# Recognizing a flat, charged face on a cold-shock domain

A small protein surface that sets exposed aromatic rings beside charged loops poses a double problem. A binder must cover the rings while compensating any polar group that it strips of water. Here the target is a cold-shock domain (CSD)-containing protein, and the binder is an antibody Fv. All structures and effects on binding below come from computation, not experiment.

Target sequence: MTGTVKFFNESKGYGFITNDETGSDIFVHATALNGVELKEGDKVEYEEEEGRKGMVAAQVQVVD

Starting antibody: VH: EVQLVESGGGLVQPDGSLRLSCAVSGYSVTSYNPNNWIRQTPGKGLEWVASVGYKGITDYNPSVKGRITISRDGSKNTFYLQMNSLRAEDTAVYYCAKLNIIEFIEAFDVWGQGTLVTVSS VL: DIQLTQSPSSLSASVGDRVTITCRASKSLIFRGSNLLNWYQQKPGRAPKLLIYAASSLESGVPSRFSGSGSGTHFTLTISSLQPEDFATYYCQQSYGDPLTFGQGTKVEIK

Co-folded model of the target and the binder:
């Protein structure tokens, strides 16, 4: 899936990604980033997986 | 279990300095959950002061900017509040607290017992 | 800053009474369908203790006589049958915006 980072709060380690096709937002936690830094507007590829409060982003990578 | 224990409070003169410590057990101060200082005055109630969180990133209440620094030491599992240029308005009980974050839900779930800082007038 | 205003500032009640405390926020605390408002209990000389998070979710180990309700800008904490150990000061706290802020407190005293 491809999306655009809506925001990422660095001090709290979480944010949201907007899916480029559906426009729906998905939660992302720093543990899914494997050291990748996110900022508002970054283009990403990601997988969905089941989290505690619904679907969350996993295996997130910044793309050009 | 998770415990936070403050130390370092006491009586200081105006314009003085003091360093508070919060010893943490049951989790690592370098984990994703931010570690916080919250202070309480008799007339003003509870005020969030500072946090140190993910990747060591710090945040401060604008009311204390420039005089107060939060830091941590992972090897001692401890975080600190350095207070400089102290004023009468800084007189308070200082609590350390863990901000628990589950997705976007945040609450201070564990608190220390507090340490009193008194700035003499 | 988001201001939280509690009502009443204090109240006197008897054991067994139903007690209701309100918290009003200067802006809506709804984020993605959740109300980002917490409640704490503080006894004299003690640290605050988390009672309720996300407006209505009861923290583990907190007695079921405590409940939270409300949405947006208006929230309530209810104690269904006041016990001797419930005489304390209660604070609401928002986690919607930075800085995190607290209400001024509501003191519940013995009548």

Numbering is sequential along each chain and follows no antibody scheme. Binder residues are always marked heavy or light, and unmarked residues belong to the target. Each candidate is built on the reference, the best design so far, and compared with it.

## The aromatic face and its neighboring loops

Candidate 1 combines heavy E103R with light L36F. In CDR-H3, heavy E103 rests against F27 and K53 and hydrogen-bonds to the K53 backbone, while light L36 has no lasting contact. Against the target, the variant is predicted to perform worse than the reference and is dropped. No reliable pose emerges, but arginine plausibly suits this basic loop poorly.

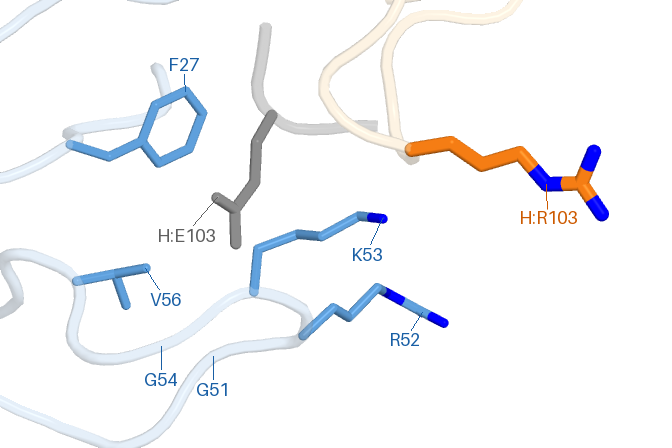
Heavy E103R, overlaid on the reference pose near F27, R52 and K53, with the old side chain gray, the new one orange and target residues blue. In every panel, a dashed line is a polar contact in that particular model; the text counts only contacts that most of the models share.

Candidate 2 carries heavy K55E, heavy D59E and heavy F104D. In CDR-H2, the original lysine pairs with E37 and the aspartate hydrogen-bonds to S11, while the CDR-H3 phenylalanine lies against Y14 and F16. So altered, the antibody is expected to bind less readily, and the reference stands. Its placement is uncertain. Repulsion from E37 and a carboxylate beside aromatic rings are both possible costs.

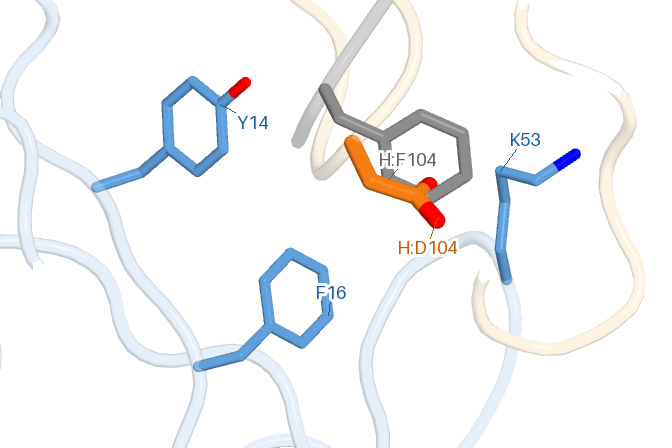
Heavy F104D beside target Y14, F16 and K53.

Candidate 3 introduces heavy P34D in CDR-H1, where proline touches K12, and light F31E in CDR-L1, where phenylalanine meets F7 and F16. The prediction flags this pair as probably looser than the reference, so it is set aside. Its contacts cannot be assigned, though glutamate would be a poor substitute for a ring among rings.

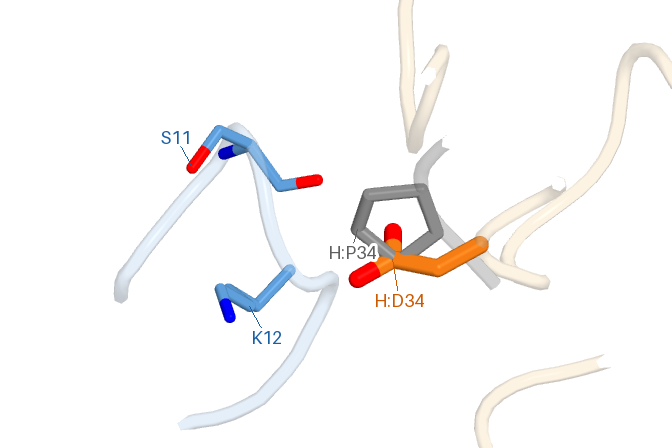
Heavy P34D beside target S11 and K12.

Candidate 4 makes heavy I101Y and heavy E106D in CDR-H3. The isoleucine leans on K12 and Y14, and the glutamate forms a salt bridge with K12 and a hydrogen bond with Y14. Once both are introduced, the modelled interaction weakens greatly, and neither is kept. With no dependable pose, one can only infer that the shorter acid falls short of its partners or the larger ring crowds them.

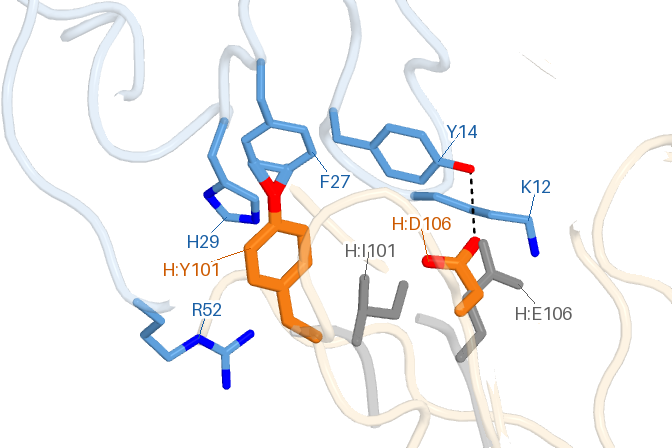
Heavy I101Y and heavy E106D near target K12, Y14 and F27.

Candidate 5 pairs heavy Y54I with light F31W. Heavy Y54, in CDR-H2, touches E10, G13 and A30 and shares a backbone hydrogen bond with S11, while light F31 contacts F7 and F16. One would expect this variant to bind more weakly than the reference, which stays. The geometry is unresolved, but a branched side chain or a wider ring may fit badly despite being hydrophobic.

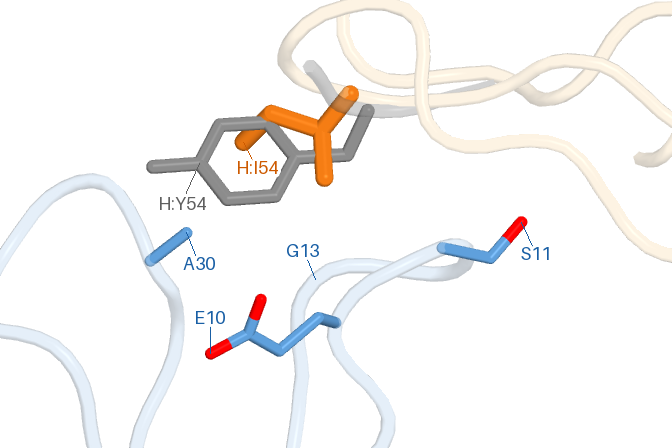
Heavy Y54I among target E10, S11, G13 and A30.

## Around the target's K12 and K53

Candidate 6 brings light S57D in CDR-L2 and light L100Y in CDR-L3. The serine has no regular partner, and the leucine only grazes K12. With these mutations, predicted affinity increases, and the candidate becomes the reference.

Light D57 forms a salt bridge with K53, and light Y100 hydrogen-bonds to K12. Elsewhere, heavy E103 gains contact with R52, heavy Y54 leaves G13, and light D98 loses its bridge to K12. New polar partners for the lysines probably outweigh those losses, although neither mutation is tested alone.

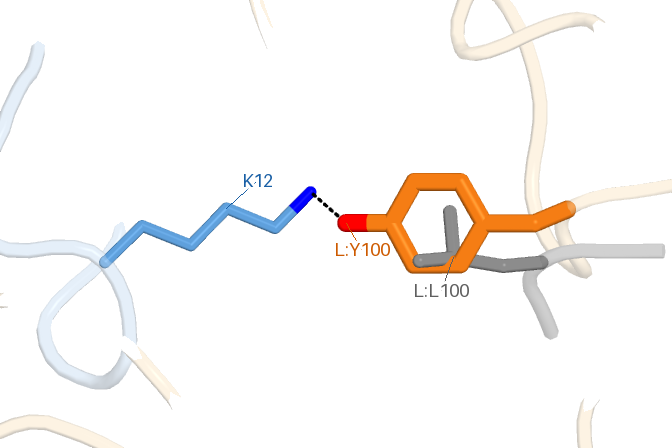
Light L100Y beside target K12.

Candidate 7 makes heavy Y54F and heavy I101M. The tyrosine now touches S11 and bonds to its backbone, and the isoleucine still meets K12 and Y14. Against the target, the variant is computed to perform worse than the reference and is discarded.

Heavy F54 keeps the backbone bond and touches G13 and A30, while heavy M101 retains the isoleucine's partners. However, heavy Y32 loses A30, and heavy E103 loses both its packing and its backbone hydrogen bond with R52. The cost may therefore lie in shifts away from the mutated sites.

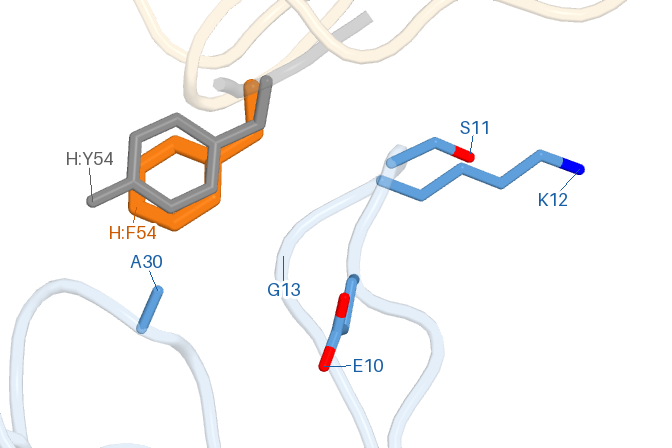
Heavy Y54F near target S11, G13 and A30.

Candidate 8 places leucines in CDR-H3 through heavy I102L and heavy E106L. The isoleucine lies along R52, and the glutamate links K12 and Y14. Thus changed, the antibody is predicted to bind far less readily, leaving the reference in place. No convincing pose is found, but leucine can supply neither the salt bridge nor the hydrogen bond, a likely source of the loss.

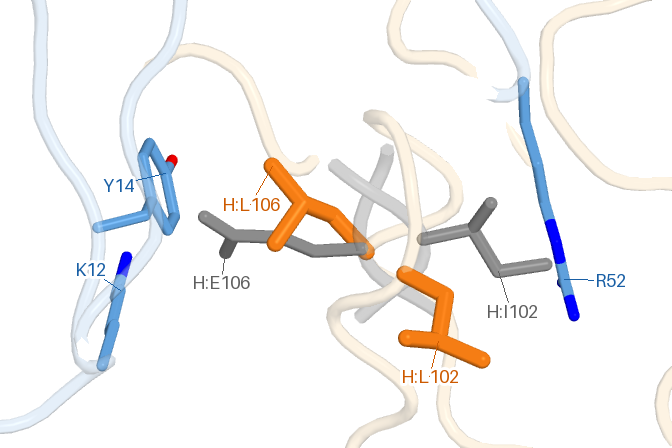
Heavy E106L and heavy I102L, overlaid on the reference pose near target K12, Y14 and R52.

## CDR-H2 and the flanking contacts

Candidate 9 joins heavy I57S to heavy E103R. Heavy I57 covers E10 and S11, while heavy E103 touches F27, R52 and K53 and hydrogen-bonds to the backbone of the latter two. The calculation marks it as probably far looser than the reference, and it goes no further. Its contacts are unknown. Arginine's side chain cannot accept hydrogen bonds as glutamate does, which fits both candidates carrying it, though the smaller serine may also matter.

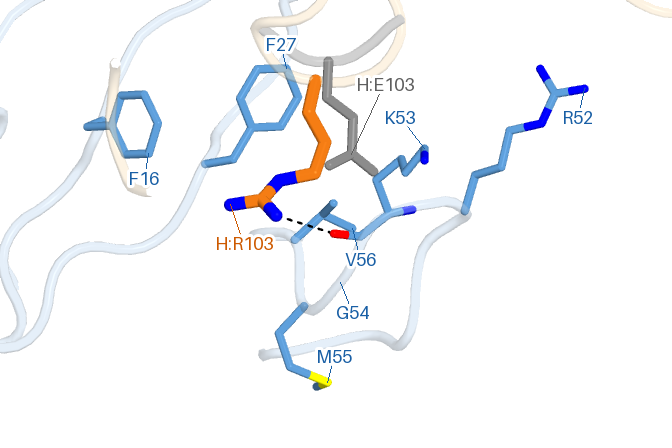
Heavy E103R near target F27, R52, K53 and V56.

Candidate 10 tries heavy K55D and heavy F104E, replacing the partner of E37 and the ring against Y14 and F16. Once these acids are introduced, the computed interaction weakens sharply, and the reference holds. The complex has no well-defined arrangement. As in candidate 2, charge repulsion or the burial of an unpaired acid could be responsible.

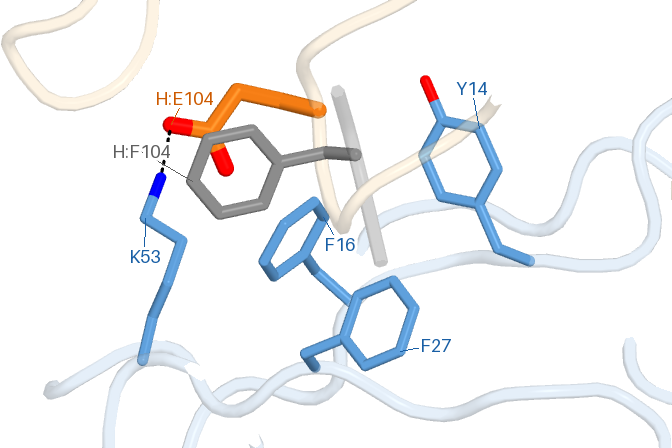
Heavy F104E beside target Y14, F16, F27 and K53.

Candidate 11 combines heavy K55Q with light R32T. The lysine pairs with E37, while the CDR-L1 arginine lies against F16, bridges to D25 and sits near the like charge of K6. One would expect weaker binding than in the reference, so both mutations are left behind.

Neither new residue holds a steady contact. Heavy Y54 regains G13, and heavy E103 no longer rests on R52. Any relief of repulsion from K6 apparently fails to repay the lost salt bridges and packing.

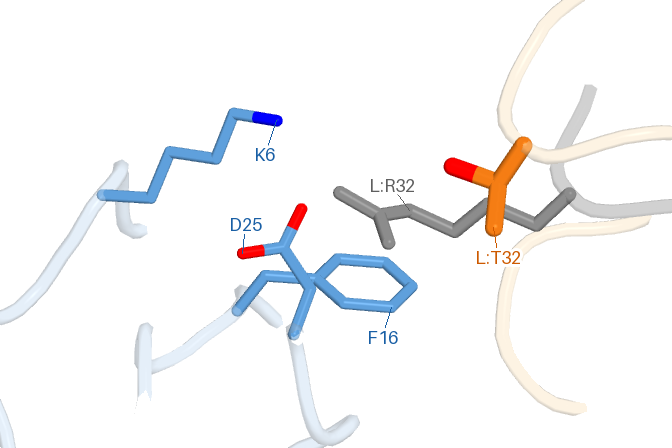
Light R32T near target K6, F16 and D25.

Candidate 12 alters CDR-H2 with heavy G53T and heavy I57H. The glycine just brushes S11, and the isoleucine contacts E10 and S11. With this pair, affinity is predicted to fall steeply, and the reference is unchanged. No trustworthy structure shows why, but adding a side chain at the glycine could distort the loop, and histidine may pack less well.

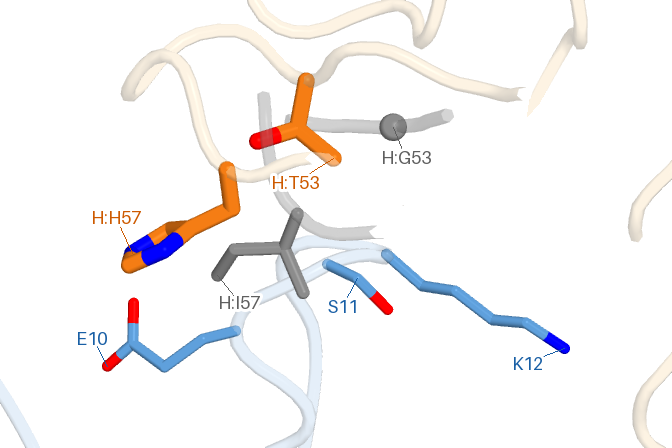
Heavy I57H and heavy G53T beside target E10, S11 and K12.

## The aromatic face and its rim

Candidate 13 makes heavy F104G and heavy A107Y in CDR-H3. The phenylalanine contacts Y14 and F16, and the alanine has no consistent target contact. Against the target, this variant is predicted to perform better than the reference and replaces it.

Heavy G104 only skims Y14 and F27, and heavy Y107 finds no steady partner, so their own contacts do not explain the gain. Nearby, heavy I102 reaches K53 and heavy E103 reaches V56, suggesting that the loop settles differently. The ring at heavy 104 is evidently dispensable in this setting, but either mutation could drive the improvement.

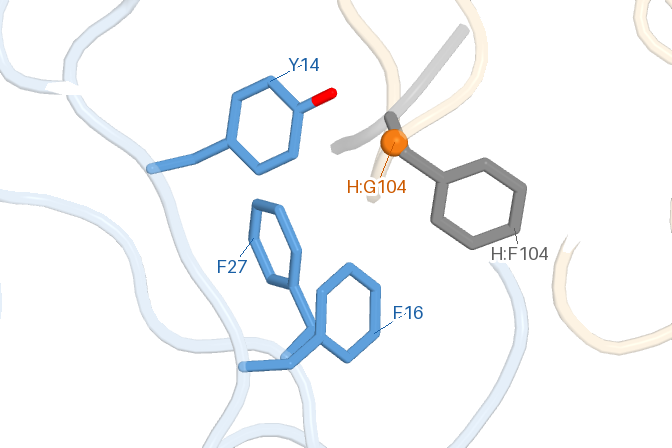
Heavy F104G beside target Y14, F16 and F27.

Candidate 14 carries heavy Y32F, heavy Y54A and light R32Y. Heavy Y32, in CDR-H1, touches H29, A30 and T31. Heavy Y54 meets E10, S11 and A30, and light R32 rests on F16 while holding D25 by a salt bridge and a backbone hydrogen bond. With all three, the modelled antibody binds far more readily and becomes the reference.

Heavy F32 now sits against G13, H29 and A30. Heavy A54 keeps its contact and backbone bond with S11, which need no ring. Light Y32 spreads across K6, F7, F16 and D25. In addition, heavy I57 gains a backbone hydrogen bond to S11, heavy E103 touches G51, and light F31 trades F16 for Y14. A neutral ring plausibly covers the aromatic face without repelling K6, while smaller heavy-chain residues may allow closer seating. Their shares cannot be separated.

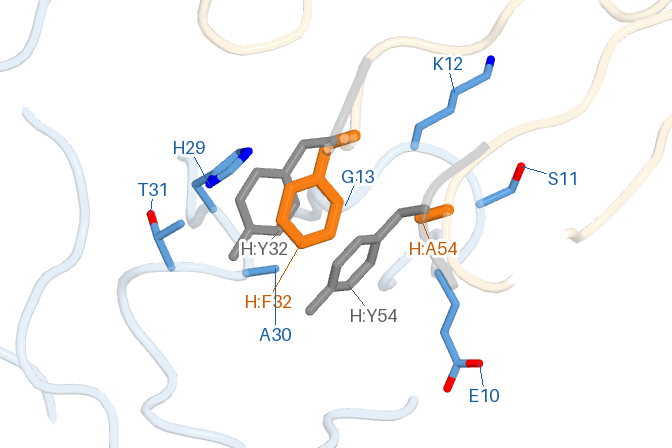
Heavy Y32F and heavy Y54A near target S11, G13, H29 and A30.

Candidate 15 combines heavy E106I with light Y32W. The glutamate engages K12 and Y14, and the tyrosine spans K6, F7, F16 and D25. The prediction flags this variant as probably much looser than the reference, and it is not adopted.

Heavy I106 merely lies against Y14, and light W32 retains only F16 and D25. Light D98 recovers its bridge to K12, heavy F32 exchanges G13 for T31, and heavy I57 loses its backbone bond. Losing the glutamate's polar contacts is a likely cost, consistent with candidates 4 and 8, though tryptophan's narrower coverage may contribute.

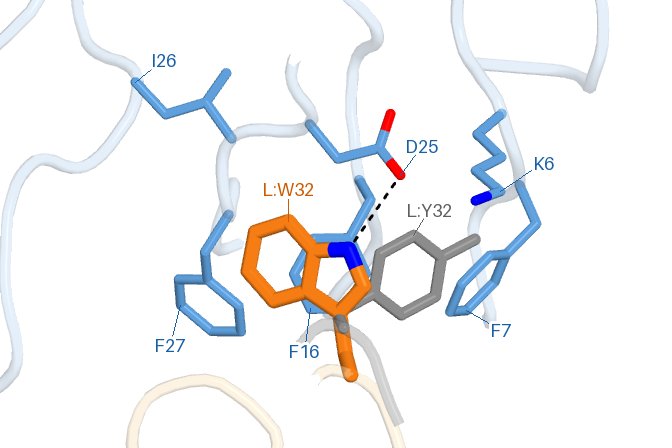
Light Y32W near target K6, F7, F16 and D25.

## The whole interface

Candidate 14 is the best design overall, with a confidently modelled interface and far better predicted binding than the start. It carries heavy Y32F, heavy Y54A, heavy F104G and heavy A107Y, together with light R32Y, light S57D and light L100Y.

Final antibody: VH: EVQLVESGGGLVQPDGSLRLSCAVSGYSVTSFNPNNWIRQTPGKGLEWVASVGAKGITDYNPSVKGRITISRDGSKNTFYLQMNSLRAEDTAVYYCAKLNIIEGIEYFDVWGQGTLVTVSS VL: DIQLTQSPSSLSASVGDRVTITCRASKSLIFYGSNLLNWYQQKPGRAPKLLIYAASDLESGVPSRFSGSGSGTHFTLTISSLQPEDFATYYCQQSYGDPYTFGQGTKVEIK

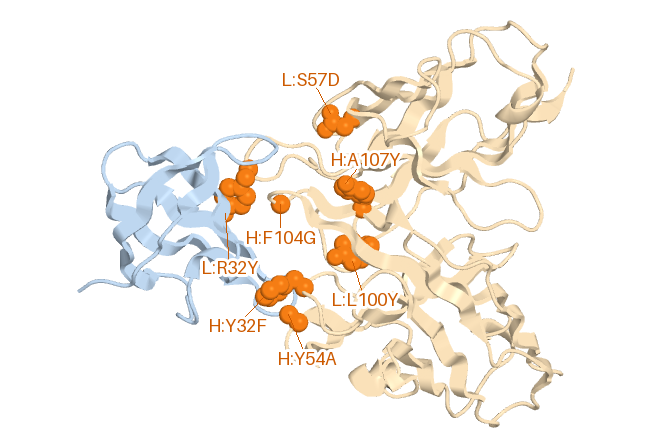
The final complex, with the target pale blue, the binder pale orange and side chains that differ from the start as orange spheres.

Because every candidate changes several residues, preferences at single positions remain inferences. Around the target's basic loops, the predictions favor hydrogen-bond acceptors: glutamate at heavy 106 for K12 and Y14, glutamate at heavy 103 for the R52 and K53 backbone, and tyrosine at light 100 for K12. Light D57 is retained, although its bridge to K53 is not among the final contacts.

Over the aromatic face, they favor phenylalanine at light 31 and tyrosine at light 32. The rim is served by phenylalanine at heavy 32, proline at heavy 34, isoleucines at heavy 57, 101, 102 and 105, and a lysine at heavy 55 that pairs with E10 and E37. Small residues suffice at heavy 53, 54 and 104.

The predictions disfavor candidates that put acids against the rings, remove the positive charge at heavy 55, reverse the charge at heavy 103, or shorten or neutralize heavy E106.